# Mutating a minibinder against a DUF1810-domain-containing protein

Target, a DUF1810-domain-containing protein: MSTTSPSSPADTHNLSRFLHAQDHNSTYRRALSEIRAGRKRSHWMWFVFPQLAGLSPSPSPTARFFAIRSLAEAEAYLSHPVLGARLREISTAVLREGRQAGSVGGLMGGEVDVDKLRSCMTLFKRVVDGKEGKGVEEGDRIFEEVLGRWFGGEEDRRTGEVLAERGEGR

Starting binder: MSSSKSPEERLRDYETIDRIWREMFNAKDLTTREKIAKLKRLLKKTKNPMVREGIMVAIDLLEDQLEEEEEEEEEEQ

Modelled complex:
Amino acid sequence: MSTTSPSSPADTHNLSRFLHAQDHNSTYRRALSEIRAGRKRSHWMWFVFPQLAGLSPSPSPTARFFAIRSLAEAEAYLSHPVLGARLREISTAVLREGRQAGSVGGLMGGEVDVDKLRSCMTLFKRVVDGKEGKGVEEGDRIFEEVLGRWFGGEEDRRTGEVLAERGEGR
Amino acid sequence: MSSSKSPEERLRDYETIDRIWREMFNAKDLTTREKIAKLKRLLKKTKNPMVREGIMVAIDLLEDQLEEEEEEEEEEQ
């Protein structure tokens, strides 16, 4: 079943790649269920918790394909009625369920995916910060809250460095 | 992979990838293994680096699906 309308505006950022990956084989529902059960068990980080492009010098094809290329793309992702809602929903689940798993490392299944989570939360916190209160939606504080709860309030340094190097973000 | 492609060229590549993904993910008359085999054959014929990347990613996603299907079959027995 298609999740997009035939009359939708042009998808200039190719956000459809995230929708297709998340809808394929009910992967988003499975990801949410795994987090709510207290442990990530399958492979979905690259497209459920997307990260800014340029964090690694030699990204895998999958990492490169799902990398967010700009703050404009990140803003479009967060404003997307399906993708934004999903990101807020699963980030809320991460905030809640990490306590039950005993750590965010236990929840995510290791430090590699914890680092991906931190990078994603940093990117979208920067999107929200850039709004300076204008058009901030209910639940947009979740990215900062996850950073606060599981990362001591500290952003992913590499995400900030890449944004600054490209003259993006404030 | 060319990082110097224009935005219009990249959008066209994305549209090509999107069409390939829709065709494979929605092909109800093919098993997951058959979809993977078809994508591997398409990959051999494809020269555009961005489109090749999209095909490789589709193969990866279908391989994950195949693993899931095998686990479900074991549980149903």

All structures and effects on binding described here were computed predictions, not measurements.

## Around the target's His24 and Phe65

The predicted affinity of the F25L+L62H+Q65F+E68Q variant was about the same as that of the starting binder, which remained the incumbent. On binder helix 3, Phe65 lay against target His24 but could not keep the glutamine's hydrogen bond to it. New hydrogen bonds, from Leu25 to target His24 through the backbone and from Gln68 to target Arg30, may have compensated.

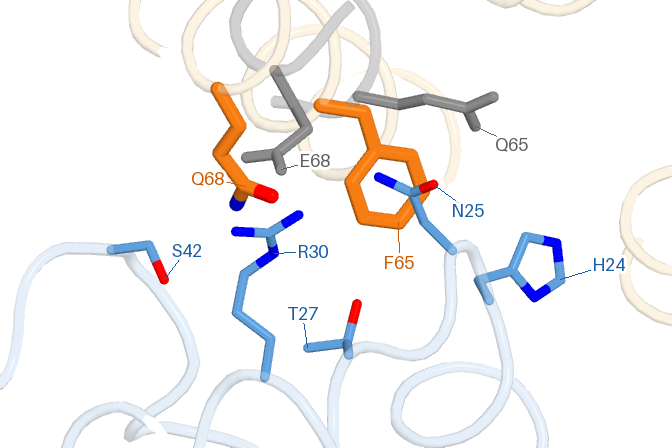
Q65F and E68Q near target His24, Asn25 and Arg30, with old side chains gray, new ones orange and target residues blue. These views use one predicted model apiece and draw its polar contacts as dashes; a bond that most other predictions lack is treated as absent in the text.

Following V57A, the binder was predicted to bind more strongly, and this variant became the incumbent. On helix 3, valine had touched target Thr62, Phe65 and Phe66, whereas alanine reached only Phe65. Less contact was better here, perhaps because the branched valine crowded the interface; alanine also suits a helix better.

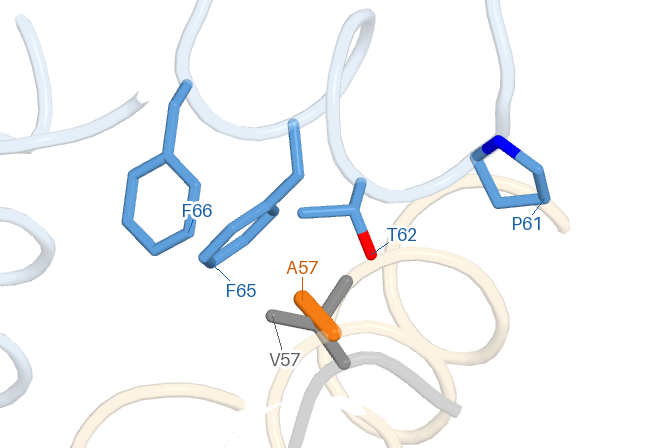
V57A beside target Thr62, Phe65 and Phe66.

Following W21F+F25L+A57V+L62K, the modelled complex was far less stable. On helix 1, Trp21 had spanned target His20, Ala21 and Phe65, but phenylalanine retained only His20. Leu25 lost target His20, and the less favored valine returned at 57. A hydrogen bond from Lys62 to target His24 apparently could not offset these changes.

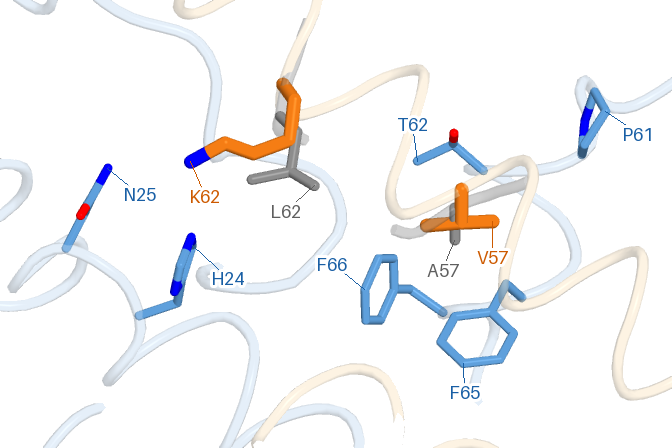
A57V and L62K with target His24, Thr62, Phe65 and Phe66.

## The face of helix 1

After I17E+F25Y+M56A+Q65Y, the predicted affinity was far lower. Ile17 had rested on target Phe65, which glutamate only grazed, and a charge is a poor substitute for a hydrocarbon against that ring. Tyr25 lost target His20 and Tyr65 lost the hydrogen bond to target His24, while Ala56 still met target Pro61. No one mutation could be blamed.

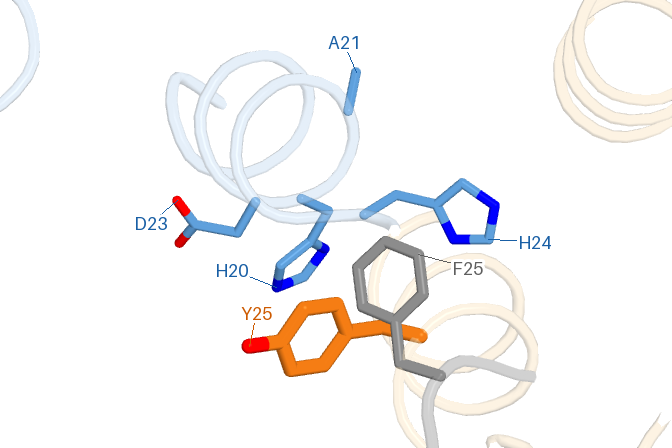
F25Y near target His20 and His24.

The L11K+I17W+R22A+F25S variant's computed affinity was lower than the incumbent's. Trp17 reached target Arg17 and His20 as well as Phe65, but Ala22 and Ser25 withdrew from target His20, and Ser25 from His24 too. Uncovering those histidines plausibly cost more than the tryptophan added.

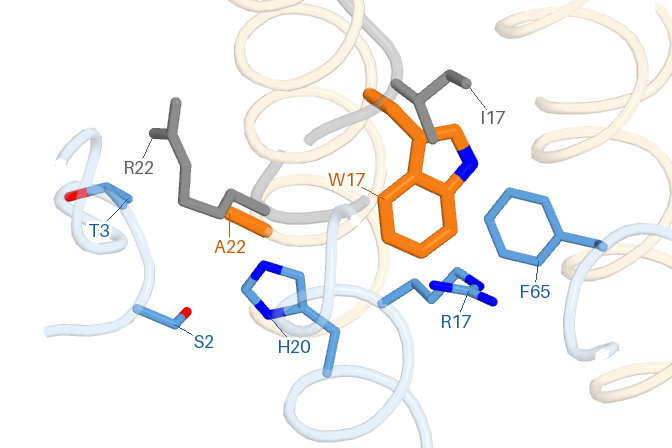
I17W and R22A with target Arg17, His20 and Phe65.

Following Y14M, the binder was predicted to bind more weakly. Both side chains lay against Asn14 in a target loop, so the contacts did not explain the drop. A rigid, flat ring may cover that loop better than a flexible chain.

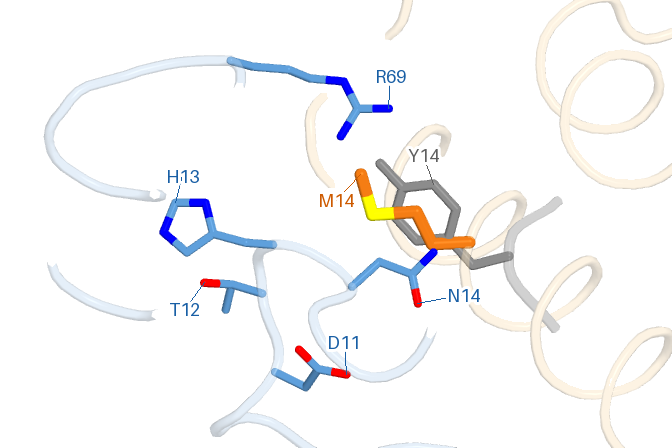
Y14M beside target Thr12, His13 and Asn14.

## Along helix 3

Following G54A+D60E+L61I+D64N, the modelled complex was more stable, and this variant became the incumbent. Ala54 added a methyl group against target Phe65 and probably steadied the helix. The longer Glu60 kept the hydrogen bond to target Thr62 and also leaned against it. Ile61 gave up target Ala21 and His24 to sit against Phe47 and Phe66, while Asn64 stayed on target His43. Closer nonpolar packing was a likely benefit, though the credit belonged to the set.

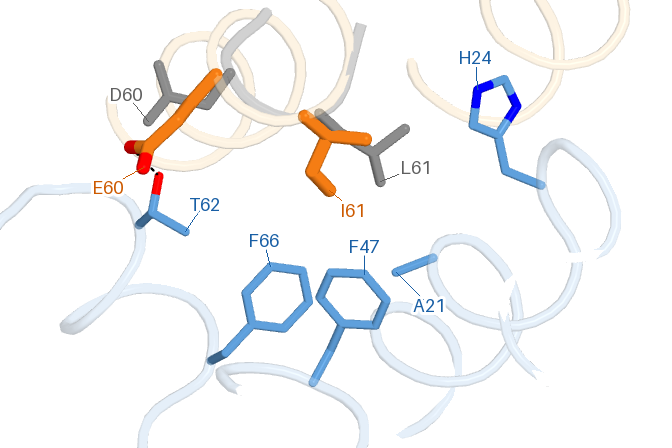
L61I and D60E with target Phe47, Thr62 and Phe66.

After A57K, the predicted affinity was far lower, and no reliable bound arrangement emerged. Alanine had nestled against target Thr62 and Phe65. A long, charged lysine presumably found neither room nor a partner for its charge there.

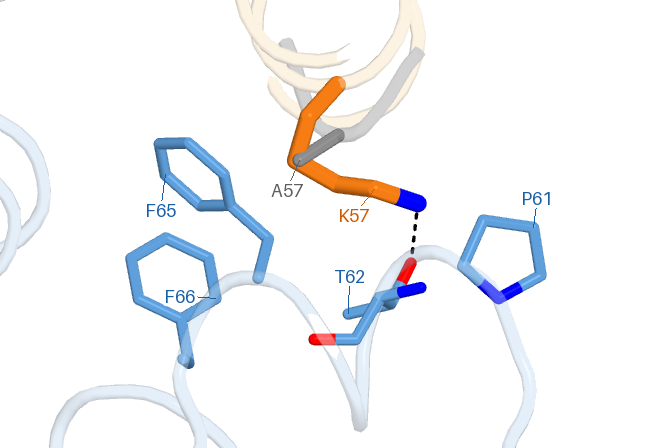
A57K beside target Thr62, Phe65 and Phe66.

The E71A variant's computed affinity matched the incumbent's, and the mutation was not kept. Neither side chain at this position, far along helix 3, made lasting contact with the target.

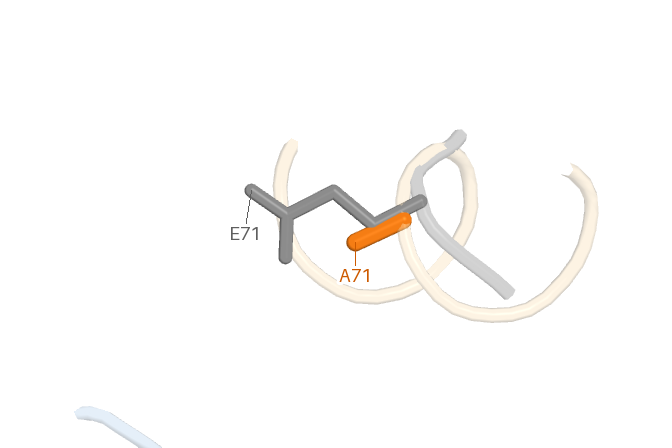
E71A, with no target residue near enough to draw.

Following E68L, the binder was predicted to bind about as strongly as before, so Glu68 stayed. It had touched target Ser42 and hydrogen-bonded to the backbone of target His43, whereas leucine merely brushed target Arg30 and Ser42. That bond seemed dispensable, as exposed hydrogen bonds competing with water often are.

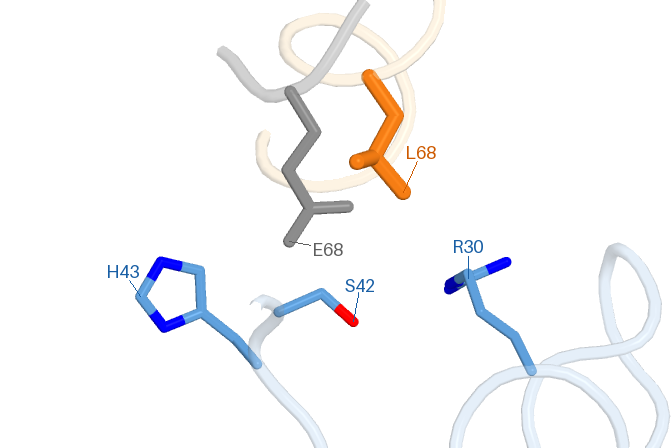
E68L near target Arg30, Ser42 and His43.

## Where both helices meet the target

Following R22T+F25L+A57T+I61V, the modelled complex was about equally stable, and the incumbent stood. Leu25 preserved the contacts with target His20 and His24, although Thr22 nearly left His20. Val61 lost target Phe47 and Phe66, while Thr57 picked up Phe66. A slightly larger residue at 57 may have been tolerated because its neighbor one turn away shrank.

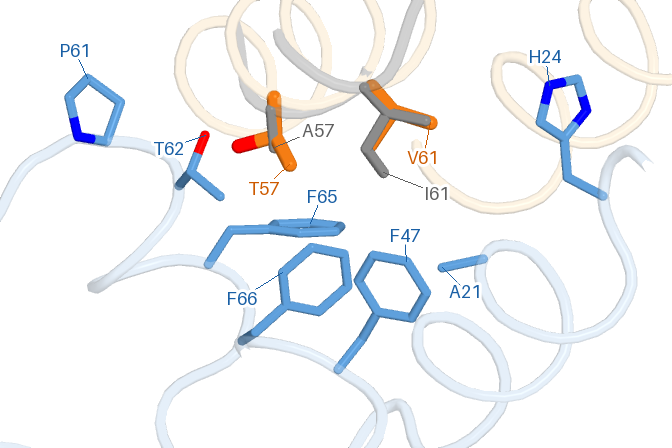
A57T and I61V with target Phe47, Thr62, Phe65 and Phe66.

After L11M+Y14E+E68V+E75I, the predicted affinity was lower. Glu14 stayed on target Asn14 and gained a salt bridge to target Arg69, but Met11 lost the leucine's contact with target Ala10. Val68 turned to target Arg30, and Ile75 had no lasting partner. Given the earlier single mutations at 14 and 68, losing the tyrosine was a likelier cause than losing Glu68.

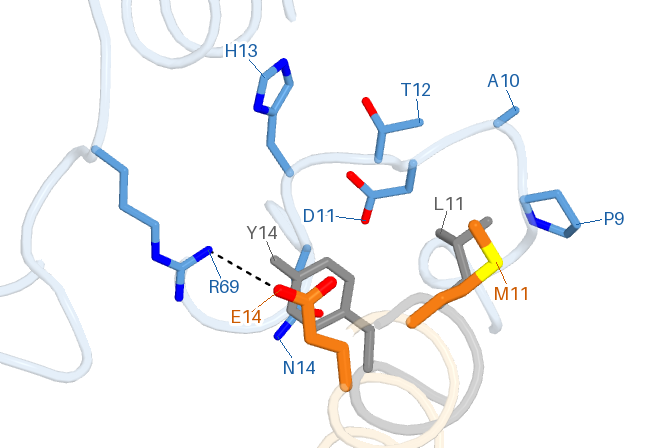
Y14E and L11M near target Ala10, Asn14 and Arg69.

The K35R+A57L+E60D+E68M variant's computed affinity was far below the incumbent's, with no dependable pose to inspect. Lys35 on helix 2 had scarcely met the target, and the earlier designs had carried Asp60. Suspicion therefore fell on leucine, which brought bulk into the tight space beside target Thr62 and Phe65.

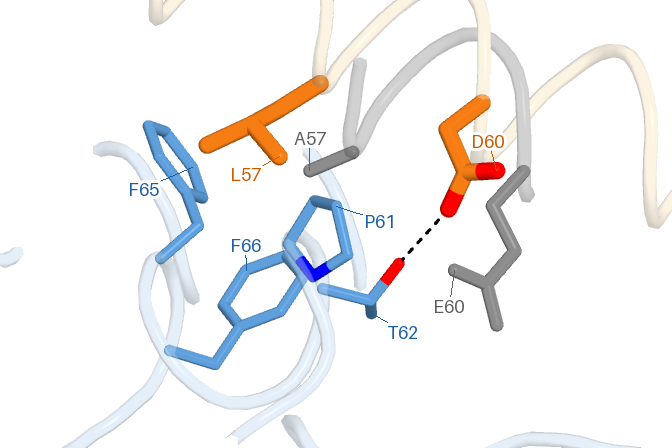
A57L and E60D near target Pro61, Thr62 and Phe65.

Following W21L+T31N+M50A+E53L, the binder was predicted to bind more strongly, and this variant became the incumbent. Leu21 kept target His20 and Phe65, trading Ala21 and Phe66 for Arg17. Leu53 gave up the glutamate's salt bridge to target Arg64 but still covered Pro61, Arg64 and Phe65, a patch whose rings and hydrocarbon stem suit a nonpolar partner. Binder Asp18 gained a hydrogen bond to target Ser16, and Glu60 one to the backbone of target Thr62. Positions 31 and 50 lay away from the target, so the leucines were the likelier contributors, though neither was tested alone.

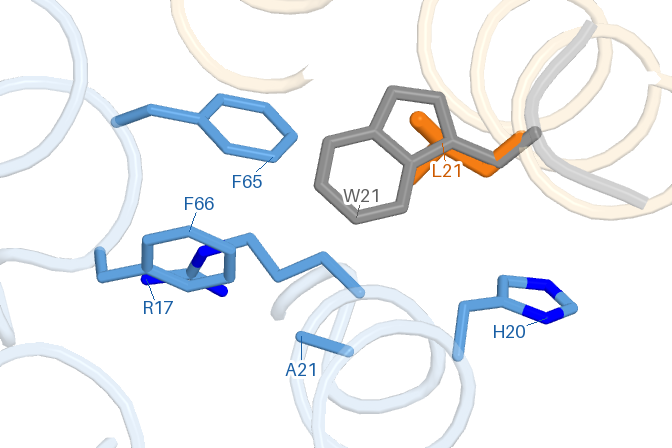
W21L with target Arg17, His20 and Phe65.

Following L21Y+E60S+I61D+N64S, the modelled complex was far less stable and had no trustworthy geometry. Aspartate replaced the isoleucine facing target Phe47 and Phe66, where burying a charge would be costly. Serine at 60 was also probably too short to reproduce the glutamate's bonds to target Thr62.

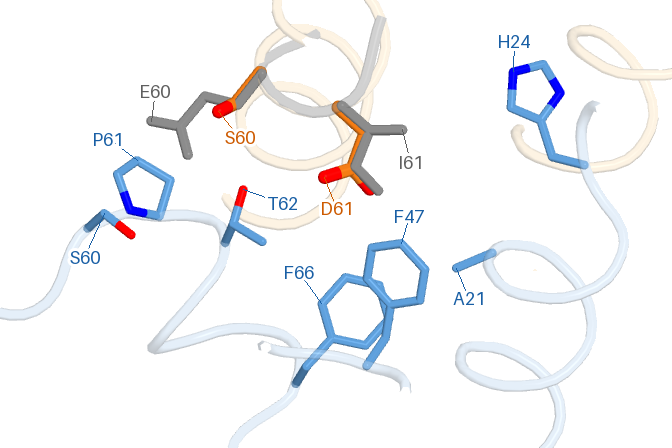
I61D and E60S near target Phe47, Thr62 and Phe66, with the variant overlaid on the earlier design's pose.

After Y14I+I17S+R22T+E60T, the predicted affinity was lower. Tyr14 had covered target Thr12, His13 and Asn14, but isoleucine reached only Asn14, and Ser17 left target Phe65. Thr22 hydrogen-bonded to target His20 and Thr60 to target Thr62, which apparently did not make up for the lost packing.

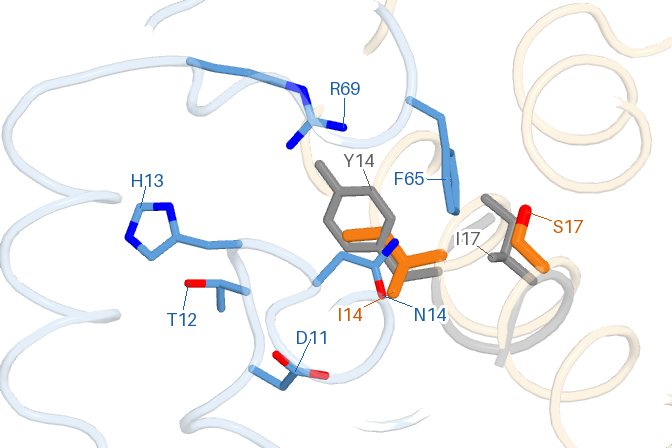
Y14I and I17S near target Thr12, His13, Asn14 and Phe65.

The R22L+A57H+L62I+Q65Y variant's computed affinity was far lower than the incumbent's, and it could not be placed on the target with confidence. Binder Arg22 had touched target His20 and Gln65 had hydrogen-bonded to target His24, but both had been replaced before in variants that tied. A bulky histidine against target Phe65 was the likelier problem.

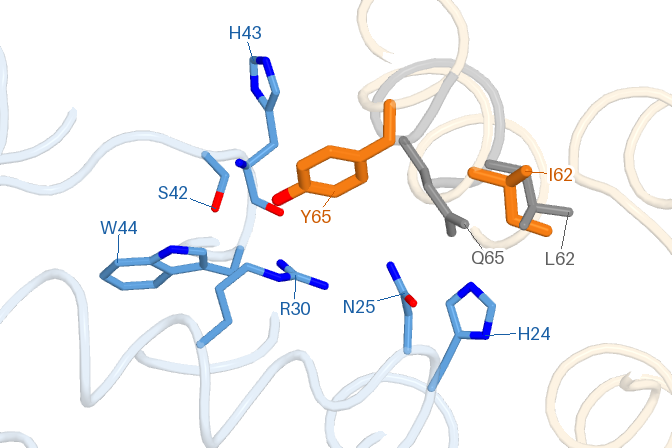
Q65Y and L62I near target His24 and Asn25, with the variant overlaid on the earlier design's pose.

Following L11M+F25L+A57F+E60S, the binder was predicted to bind far more weakly. Phe57 reached target Ala21, Phe47, Phe65 and Phe66, but binder Ile61 lost target Phe47 and Phe66, as though displaced by the ring. Ser60 let go of target Pro61 and Thr62, and Leu25 of target His20. Extra contact at one position seemed to come at its neighbors' expense.

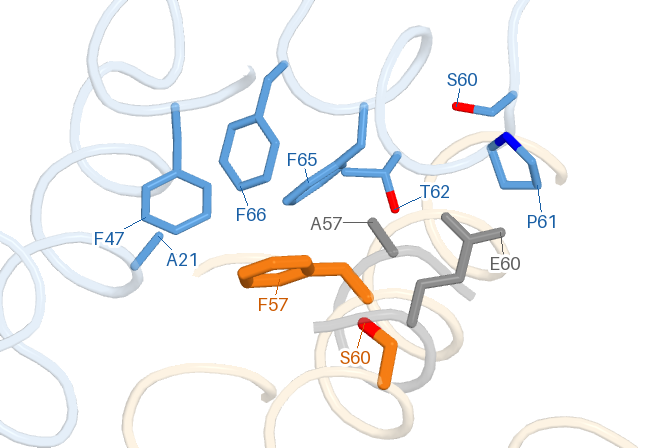
A57F and E60S with target Phe47, Thr62, Phe65 and Phe66.

## The interface as a whole

The best design carried W21L+T31N+M50A+E53L+G54A+V57A+D60E+L61I+D64N. It had a confidently modelled interface and was predicted to bind far better than the starting binder.

Its sequence: MSSSKSPEERLRDYETIDRILREMFNAKDLNTREKIAKLKRLLKKTKNPAVRLAIMAAIEILENQLEEEEEEEEEEQ

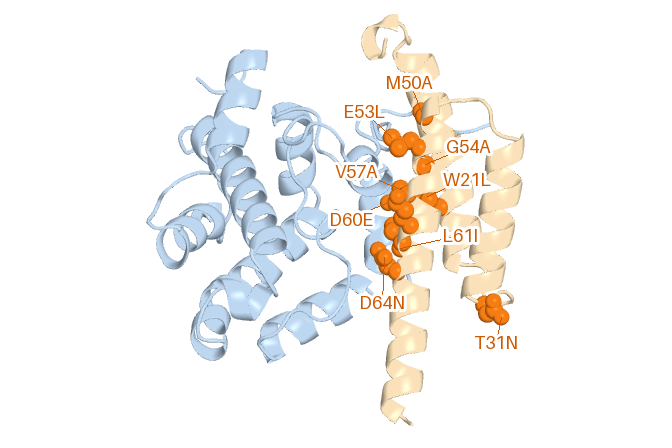
The final complex, with the target pale blue, the binder pale orange and side chains that differ from the start as orange spheres.

The predictions favored a closely fitted nonpolar surface around target Phe65, supplied by binder Ile17, Leu21, Leu53, Ala54 and Ala57, with Ile61 against target Phe47 and Phe66. Position 57 did best when small: alanine beat valine, threonine was tolerated alongside Val61, and every variant with lysine, leucine, histidine or phenylalanine there fared far worse.

Around this core, they favored tyrosine at binder position 14 against the target loop at Asn14, phenylalanine or possibly leucine at 25 against target His20 and His24, and glutamate at 60 hydrogen-bonded to target Thr62. Binder Asp18 supplied further hydrogen bonds, though it was never varied, and positions 68 and 71 tolerated substitution.

The changes to avoid, by these predictions, were bulk at 57, loss of the ring at 14 and, on evidence from combined mutations only, charged or small polar residues at 17 and 61. Fit around the target's phenylalanines appeared to matter more than an added salt bridge or hydrogen bond at the rim.